User: The target is an MIT domain-containing protein from Saprolegniaceae: MNYGEAMTLVETAVAAEERGQYERAAQEYFMAASALQSAVQSESSPKIQQLLVVKAQQVEQWATNLFAWLAEGQPGAPPLRM

The starting antibody Fv has heavy (HC) and light (LC) chains, each numbered sequentially: VH: EVQLVESGGGLVQPGGSLRLSCAASGFTFSKHIMNWVRQAPGKGLEWVANILRSEDTAYYVDSVRGRFTISRDNAKNSLYLQMNSLRAEDTAVYYCARDGTKYGRGIPFVIEYWGQGTLVTVSS VL: DIQMTQSPSTLSASVGDRVTITCRASQSIANNLAWYQQKPRKAPKLLIYKASNLQSGVPSRFSGSGSGTEFTLTISSLQPDDFATYYCQQYSLFPWTFGGGTKVEIK

Backbone model:
Amino acid sequence: MNYGEAMTLVETAVAAEERGQYERAAQEYFMAASALQSAVQSESSPKIQQLLVVKAQQVEQWATNLFAWLAEGQPGAPPLRM
Amino acid sequence: EVQLVESGGGLVQPGGSLRLSCAASGFTFSKHIMNWVRQAPGKGLEWVANILRSEDTAYYVDSVRGRFTISRDNAKNSLYLQMNSLRAEDTAVYYCARDGTKYGRGIPFVIEYWGQGTLVTVSS
Amino acid sequence: DIQMTQSPSTLSASVGDRVTITCRASQSIANNLAWYQQKPRKAPKLLIYKASNLQSGVPSRFSGSGSGTEFTLTISSLQPDDFATYYCQQYSLFPWTFGGGTKVEIK
């Protein structure tokens, strides 16, 4: 899976989150992070490879934060993407 | 004790329909993602579908998309699989299975607990 | 779809042997890999998640390693209870897919 395909999955997750579908968004962020990790193999530039790894970790953290917030009964506002 | 008990399997002709049920106990059913996994006699495991707790969002393997519908009733602690347009290749033991995660507190998307299965045979 | 290829398909071993089972993914799955044990006429049991983490209650003789496309399940000293079929599973992208299984038999 390449970078463009992986970013399409990220955008799908963002859209689900913006509609308030937080559990769907969390699952789709997790899959998008996995796709970003897979996209590293399509890159020859070590600098771009590292940026993809960092982005994948960030997107996975978004999934984790949403899952934790959902498990706590949705206290307050949804976690911010950082 | 976590228990998952499948029912509704049986013999059906190709093109027919069956509805599988899974009764859950020993845990808070509504807080878990639920799965169906099947195993053809003498063969390996195949993930079939899952359903999220809060959104009723479902995902399917391509071979069953459009024919099978996963659903849940959280008030009855029950998971279902409606199987339509059945084919010989759908013959399998069907397992009800629970993810291990509790929304960020477990193993996300890993199948942790399995029922004992119900046999579906699709044959003329 | 991500194909998971297990080897060997069958393995004969004696109590006390070190057993190694391998699993290869058709594309990177990072560490999103689980291992299951299944005994005849029984449901599978989770052994390992995230490639190397032991599930609660699983004996420490089981270990997992690998990342990316190559993964290994090791039983350091085979016990009578370990004669079973073992499956790897990826949970990186849908559809989630299993390896073909490795049957560990008594020699």

Expert: All structures here, and all effects of substitutions on binding, are computed rather than measured.

User: What do HC F109R and LC L93S do?

Expert: They are predicted to be harmful. HC F109 rests against target Q27, F30 and F67, and LC L93 against target M31. The variant has no reliable pose, but polar replacements probably suit this largely hydrophobic surface poorly. The starting design remains the template.

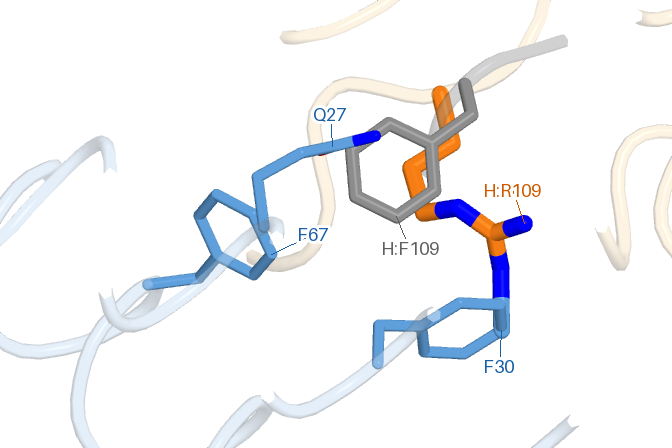
HC F109R is shown with the old side chain gray, the new one orange, and target Q27, F30 and F67 blue. Here and below, any dashes link polar atoms that lie close in one sampled model; the text goes by what most predictions agree on, which may be fewer bonds.

User: And HC L52D with HC R53H?

Expert: The calculation strongly disfavors them. HC L52 lies against target E23 and R24, while HC R53 contacts that glutamate and bonds to it through the backbone. The new pose is uncertain; adding an acid and removing a positive charge there may cause repulsion.

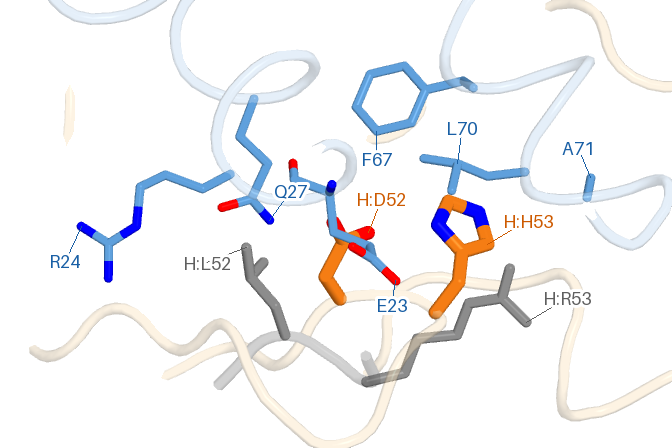
HC L52D and R53H appear with target E23, R24 and nearby residues.

User: What about HC I107L with LC Y91L?

Expert: This variant is a better predicted binder and becomes the template. HC I107 has no steady contact, whereas leucine grazes target F30. LC Y91's packing against that ring dwindles to a light touch, and HC F109's disappears. These contacts do not explain the gain.

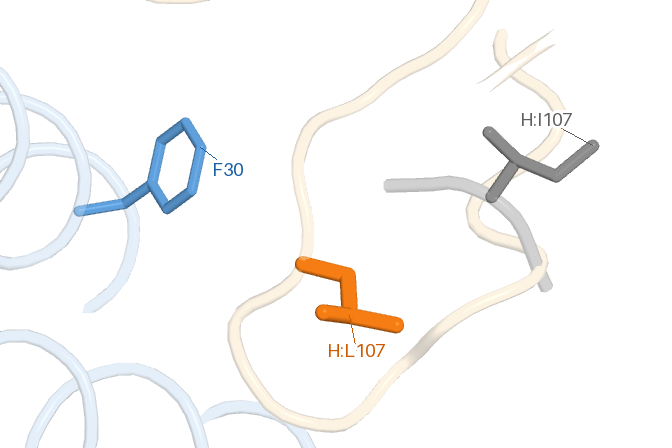
HC I107L appears beside target F30, with the old binder overlaid on the new pose.

User: How do HC S54I, HC D99L and LC L93G fare?

Expert: They are predicted to be very harmful, leaving no dependable pose. In the template, HC S54's backbone bonds to target E23, HC D99 has no steady contact, and LC L93 covers target M31 and S34. Glycine would remove that cover, though any of the three substitutions could contribute.

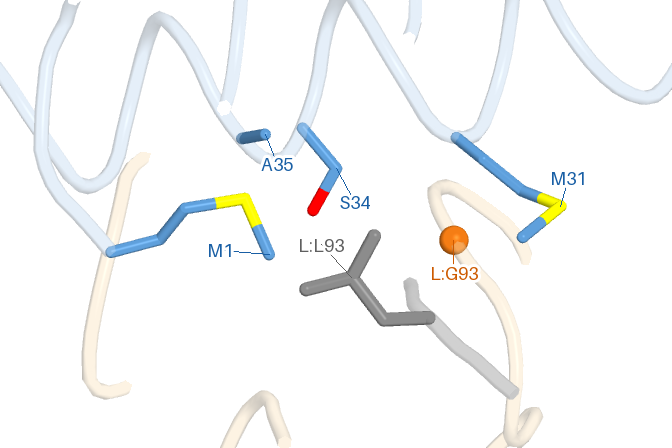
LC L93G is shown with target M1, M31, S34 and A35.

User: And HC S54N with LC A30P?

Expert: The pair is disfavored by the calculation. The proline gains contact with target Q37, and HC F109 regains target F30. However, HC N54 only brushes target E23, and losing the backbone hydrogen bond there may outweigh both additions.

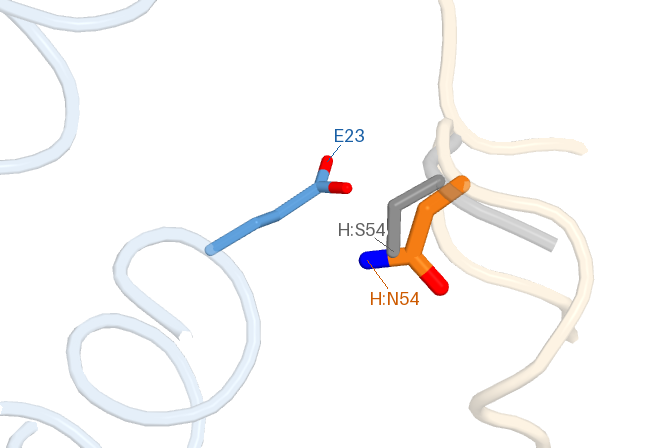
HC S54N appears beside target E23.

User: What about HC Y59F, HC R105H and LC N32S?

Expert: They make a poorer predicted binder. Without its hydroxyl, HC F59 still meets target Q27 and M31 but cannot hydrogen-bond to target E28. HC H105 loses arginine's contact with target T64, and LC S32 no longer grazes target F30 and S34. The pose also shifts, breaking LC hydrogen bonds to target S34 and S38, so no single cause stands out.

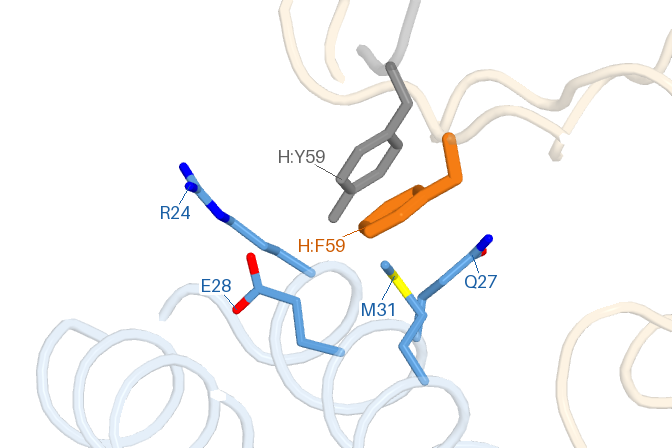
HC Y59F is shown with target R24, Q27, E28 and M31.

User: Suppose only HC S54I and LC L93G are combined?

Expert: The calculation strongly disfavors this variant and cannot place it reliably. The template's contacts with target E23, M31 and S34 are again at stake, and the damage does not require HC D99L.

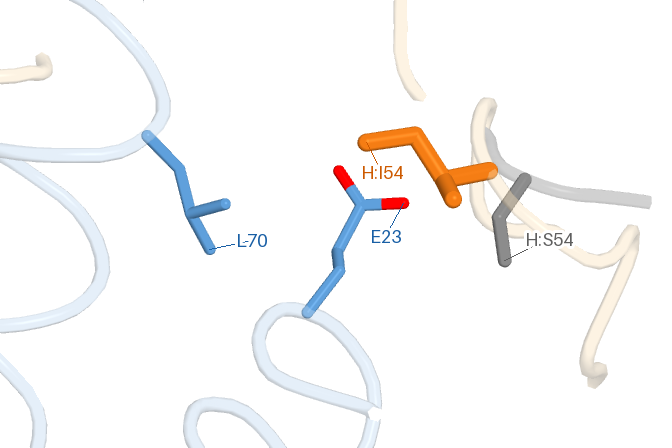
HC S54I appears with target E23 and L70.

User: And HC D99L with LC L93G?

Expert: This is a far poorer predicted binder, also without a settled pose. Since HC D99 has no steady target contact, suspicion falls on removing LC L93 from target M31 and S34.

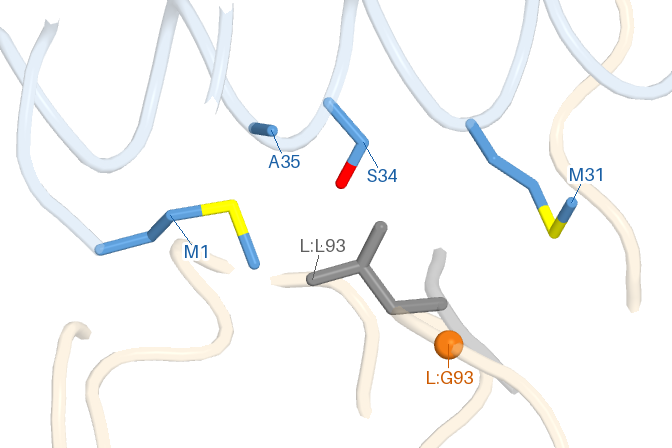
LC L93G appears near target M31 and S34.

User: What of HC R105G with LC L93G?

Expert: They are predicted to be very harmful. Side chains touching target T64, M31 and S34 vanish, and no clear pose emerges. LC L93G is the common thread in four large losses, although it never appears alone.

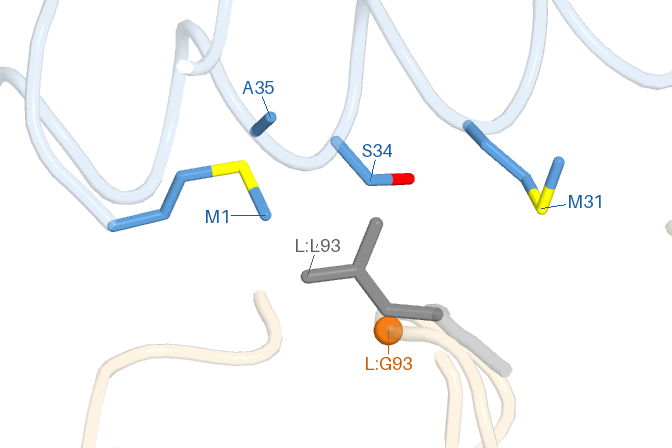
LC L93G is shown near target M31 and S34, with the variant overlaid on the template's pose.

User: How about LC S92D with LC F94N?

Expert: The calculation strongly disfavors them. LC S92 bonds to target S34 through both backbone and side chain, while LC F94 lies against target Q27 and M31. The new pose is unresolved, but losing the ring or burying an acid could be costly.

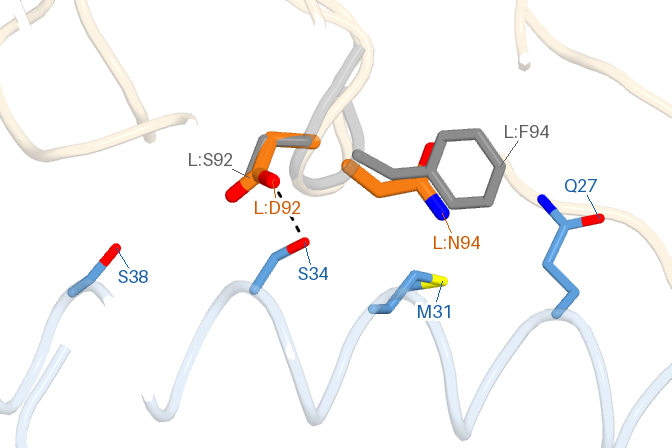
LC S92D and F94N appear with target Q27, M31, S34 and S38.

User: And HC L107I with LC L93N?

Expert: The result is a poorer predicted binder. HC I107 loses the light touch on target F30, and LC N93 only skims target M31 and S34. HC Y59's bond to target E28 also goes, although HC F109 regains target F30. This fits a preference for a hydrophobic side chain at LC 93.

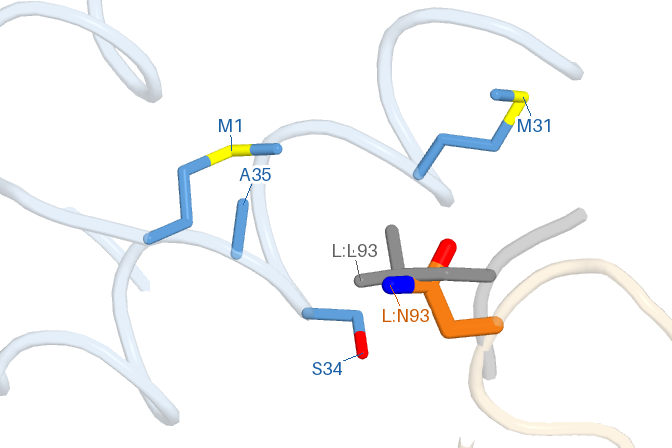
LC L93N is shown near target M31 and S34.

User: What do LC S28K and LC F94V do?

Expert: They are predicted to be harmful. LC S28's backbone bond to target Q41 gives way to glancing contacts with target Q37 and Q41. LC V94 keeps target M31 but loses target Q27, probably because valine is too short to span both.

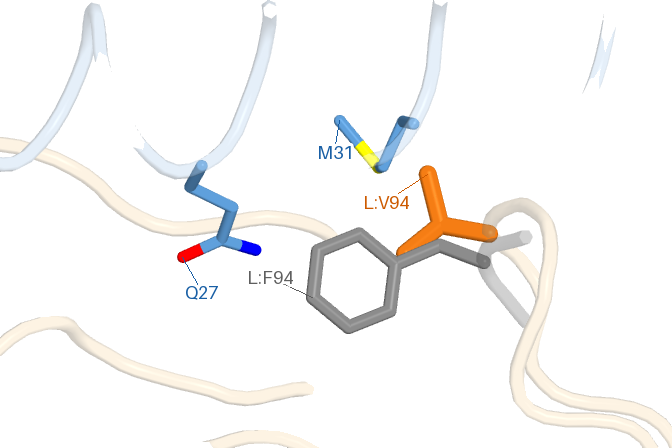
LC F94V appears with target Q27 and M31.

User: And HC I33H with HC L52Y?

Expert: This variant is a much poorer predicted binder. HC I33 brushes target E23, and HC L52 fits against target E23 and R24. Two rings may crowd this spot, though there is no trustworthy pose to confirm it.

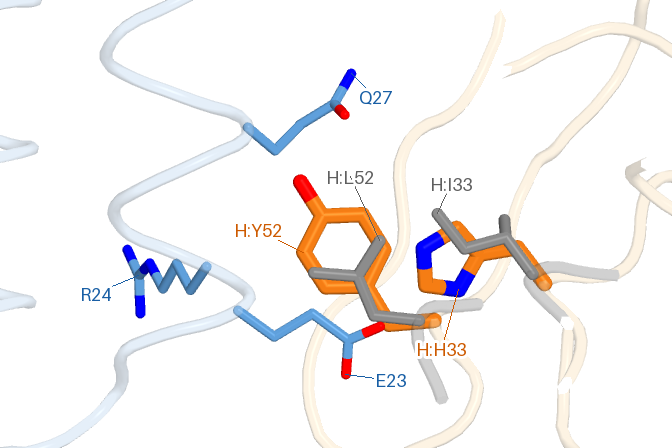
HC L52Y and I33H are shown with target E23, R24 and Q27.

User: What about HC Y59F, G106F and L107I?

Expert: The calculation strongly disfavors them and leaves the pose uncertain. The hydroxyl that bonds to target E28 goes, as does the leucine grazing target F30. HC G106 has no steady contact, but a bulky replacement might distort its loop.

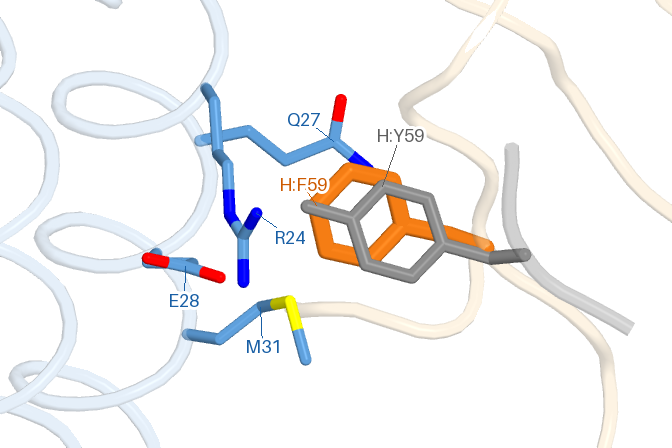
HC Y59F appears with target R24, Q27, E28 and M31.

User: How do HC S54I, HC T101I and LC S92A fare?

Expert: They are predicted to be helpful, and all three enter the template. HC I54 keeps the backbone bond to target E23 and adds packing against target E23 and L70. HC I101 reaches target F67, where threonine has no steady contact, and HC F109 regains target F30. LC A92 loses the side-chain bond to target S34 but retains the backbone one.

Added hydrophobic contact plausibly explains the gain, which also suggests that the earlier losses involving HC S54I owe more to LC L93G.

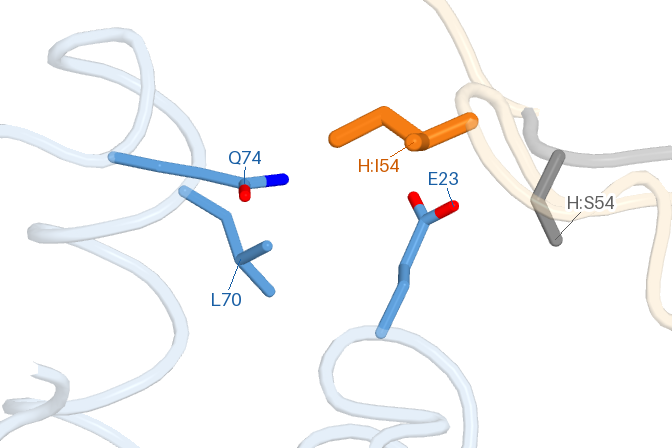
HC S54I is shown with target E23, L70 and Q74.

User: And HC D99L with HC P108I?

Expert: The pair is favored by the calculation and joins the template. Neither new side chain steadily touches the target, and HC P108's contact with target F30 is lost. However, HC Y103 now meets target T64, while HC L107 gains target F67 and a backbone bond to target E60. The benefit seems indirect, perhaps from reshaping CDR-H3.

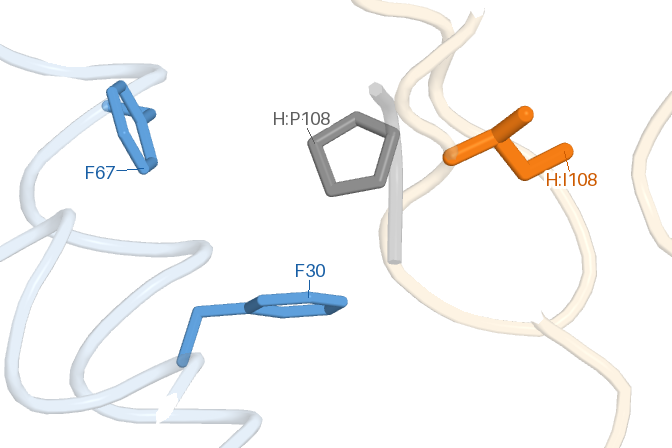
HC P108I appears with target F30 and F67.

User: What about HC I33H with HC T57E?

Expert: They are predicted to be very harmful. HC H33 trades a light touch on target E23 for packing against target F67, and HC E57 adds a salt bridge to the existing contact with target R24. Yet HC R53 and I54 lose their backbone bonds to target E23, and the isoleucine leaves target L70. The new contacts apparently come at the cost of CDR-H2's fit.

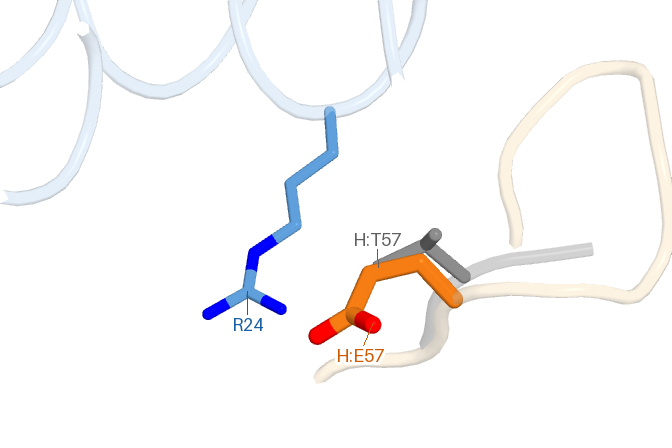
HC T57E is shown beside target R24.

User: Which design is best overall?

Expert: The current template, a far better predicted binder than the start, carries HC S54I, D99L, T101I, I107L and P108I with LC Y91L and S92A: VH: EVQLVESGGGLVQPGGSLRLSCAASGFTFSKHIMNWVRQAPGKGLEWVANILRIEDTAYYVDSVRGRFTISRDNAKNSLYLQMNSLRAEDTAVYYCARLGIKYGRGLIFVIEYWGQGTLVTVSS VL: DIQMTQSPSTLSASVGDRVTITCRASQSIANNLAWYQQKPRKAPKLLIYKASNLQSGVPSRFSGSGSGTEFTLTISSLQPDDFATYYCQQLALFPWTFGGGTKVEIK

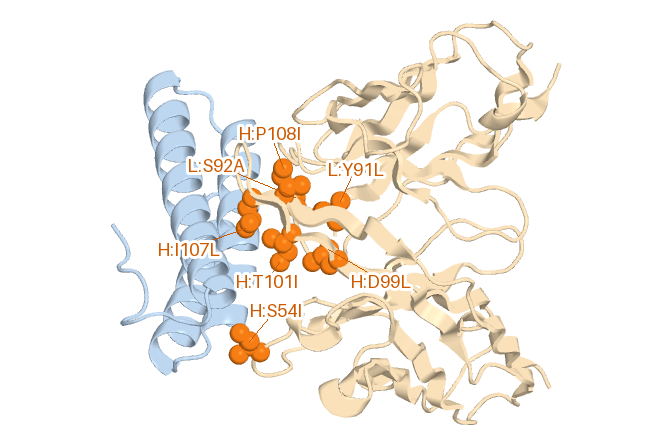
The whole final complex shows the target pale blue, the binder pale orange and the substituted side chains as orange spheres.

User: What does this target want from a binder?

Expert: The predictions favor a CDR-H2 fitted closely around target E23 and R24, with leucine at HC 52, backbone bonds from HC R53 and I54, and HC E55 bonding to the target's backbone. HC Y59 supplies a hydroxyl for target E28.

They also favor hydrophobic or aromatic side chains at HC 101, 103, 107 and 109 over the patch around target F30 and F67, and LC L93 and F94 over target M31. Small residues at LC 28 and 92 provide backbone bonds to target Q41 and S34, respectively.

Disfavored variants include those with smaller or polar residues at LC 93 or 94, arginine at HC 109, aspartate or tyrosine at HC 52, histidine at HC 33, or phenylalanine at HC 59. Because every variant combines substitutions, these preferences at individual positions remain inferences.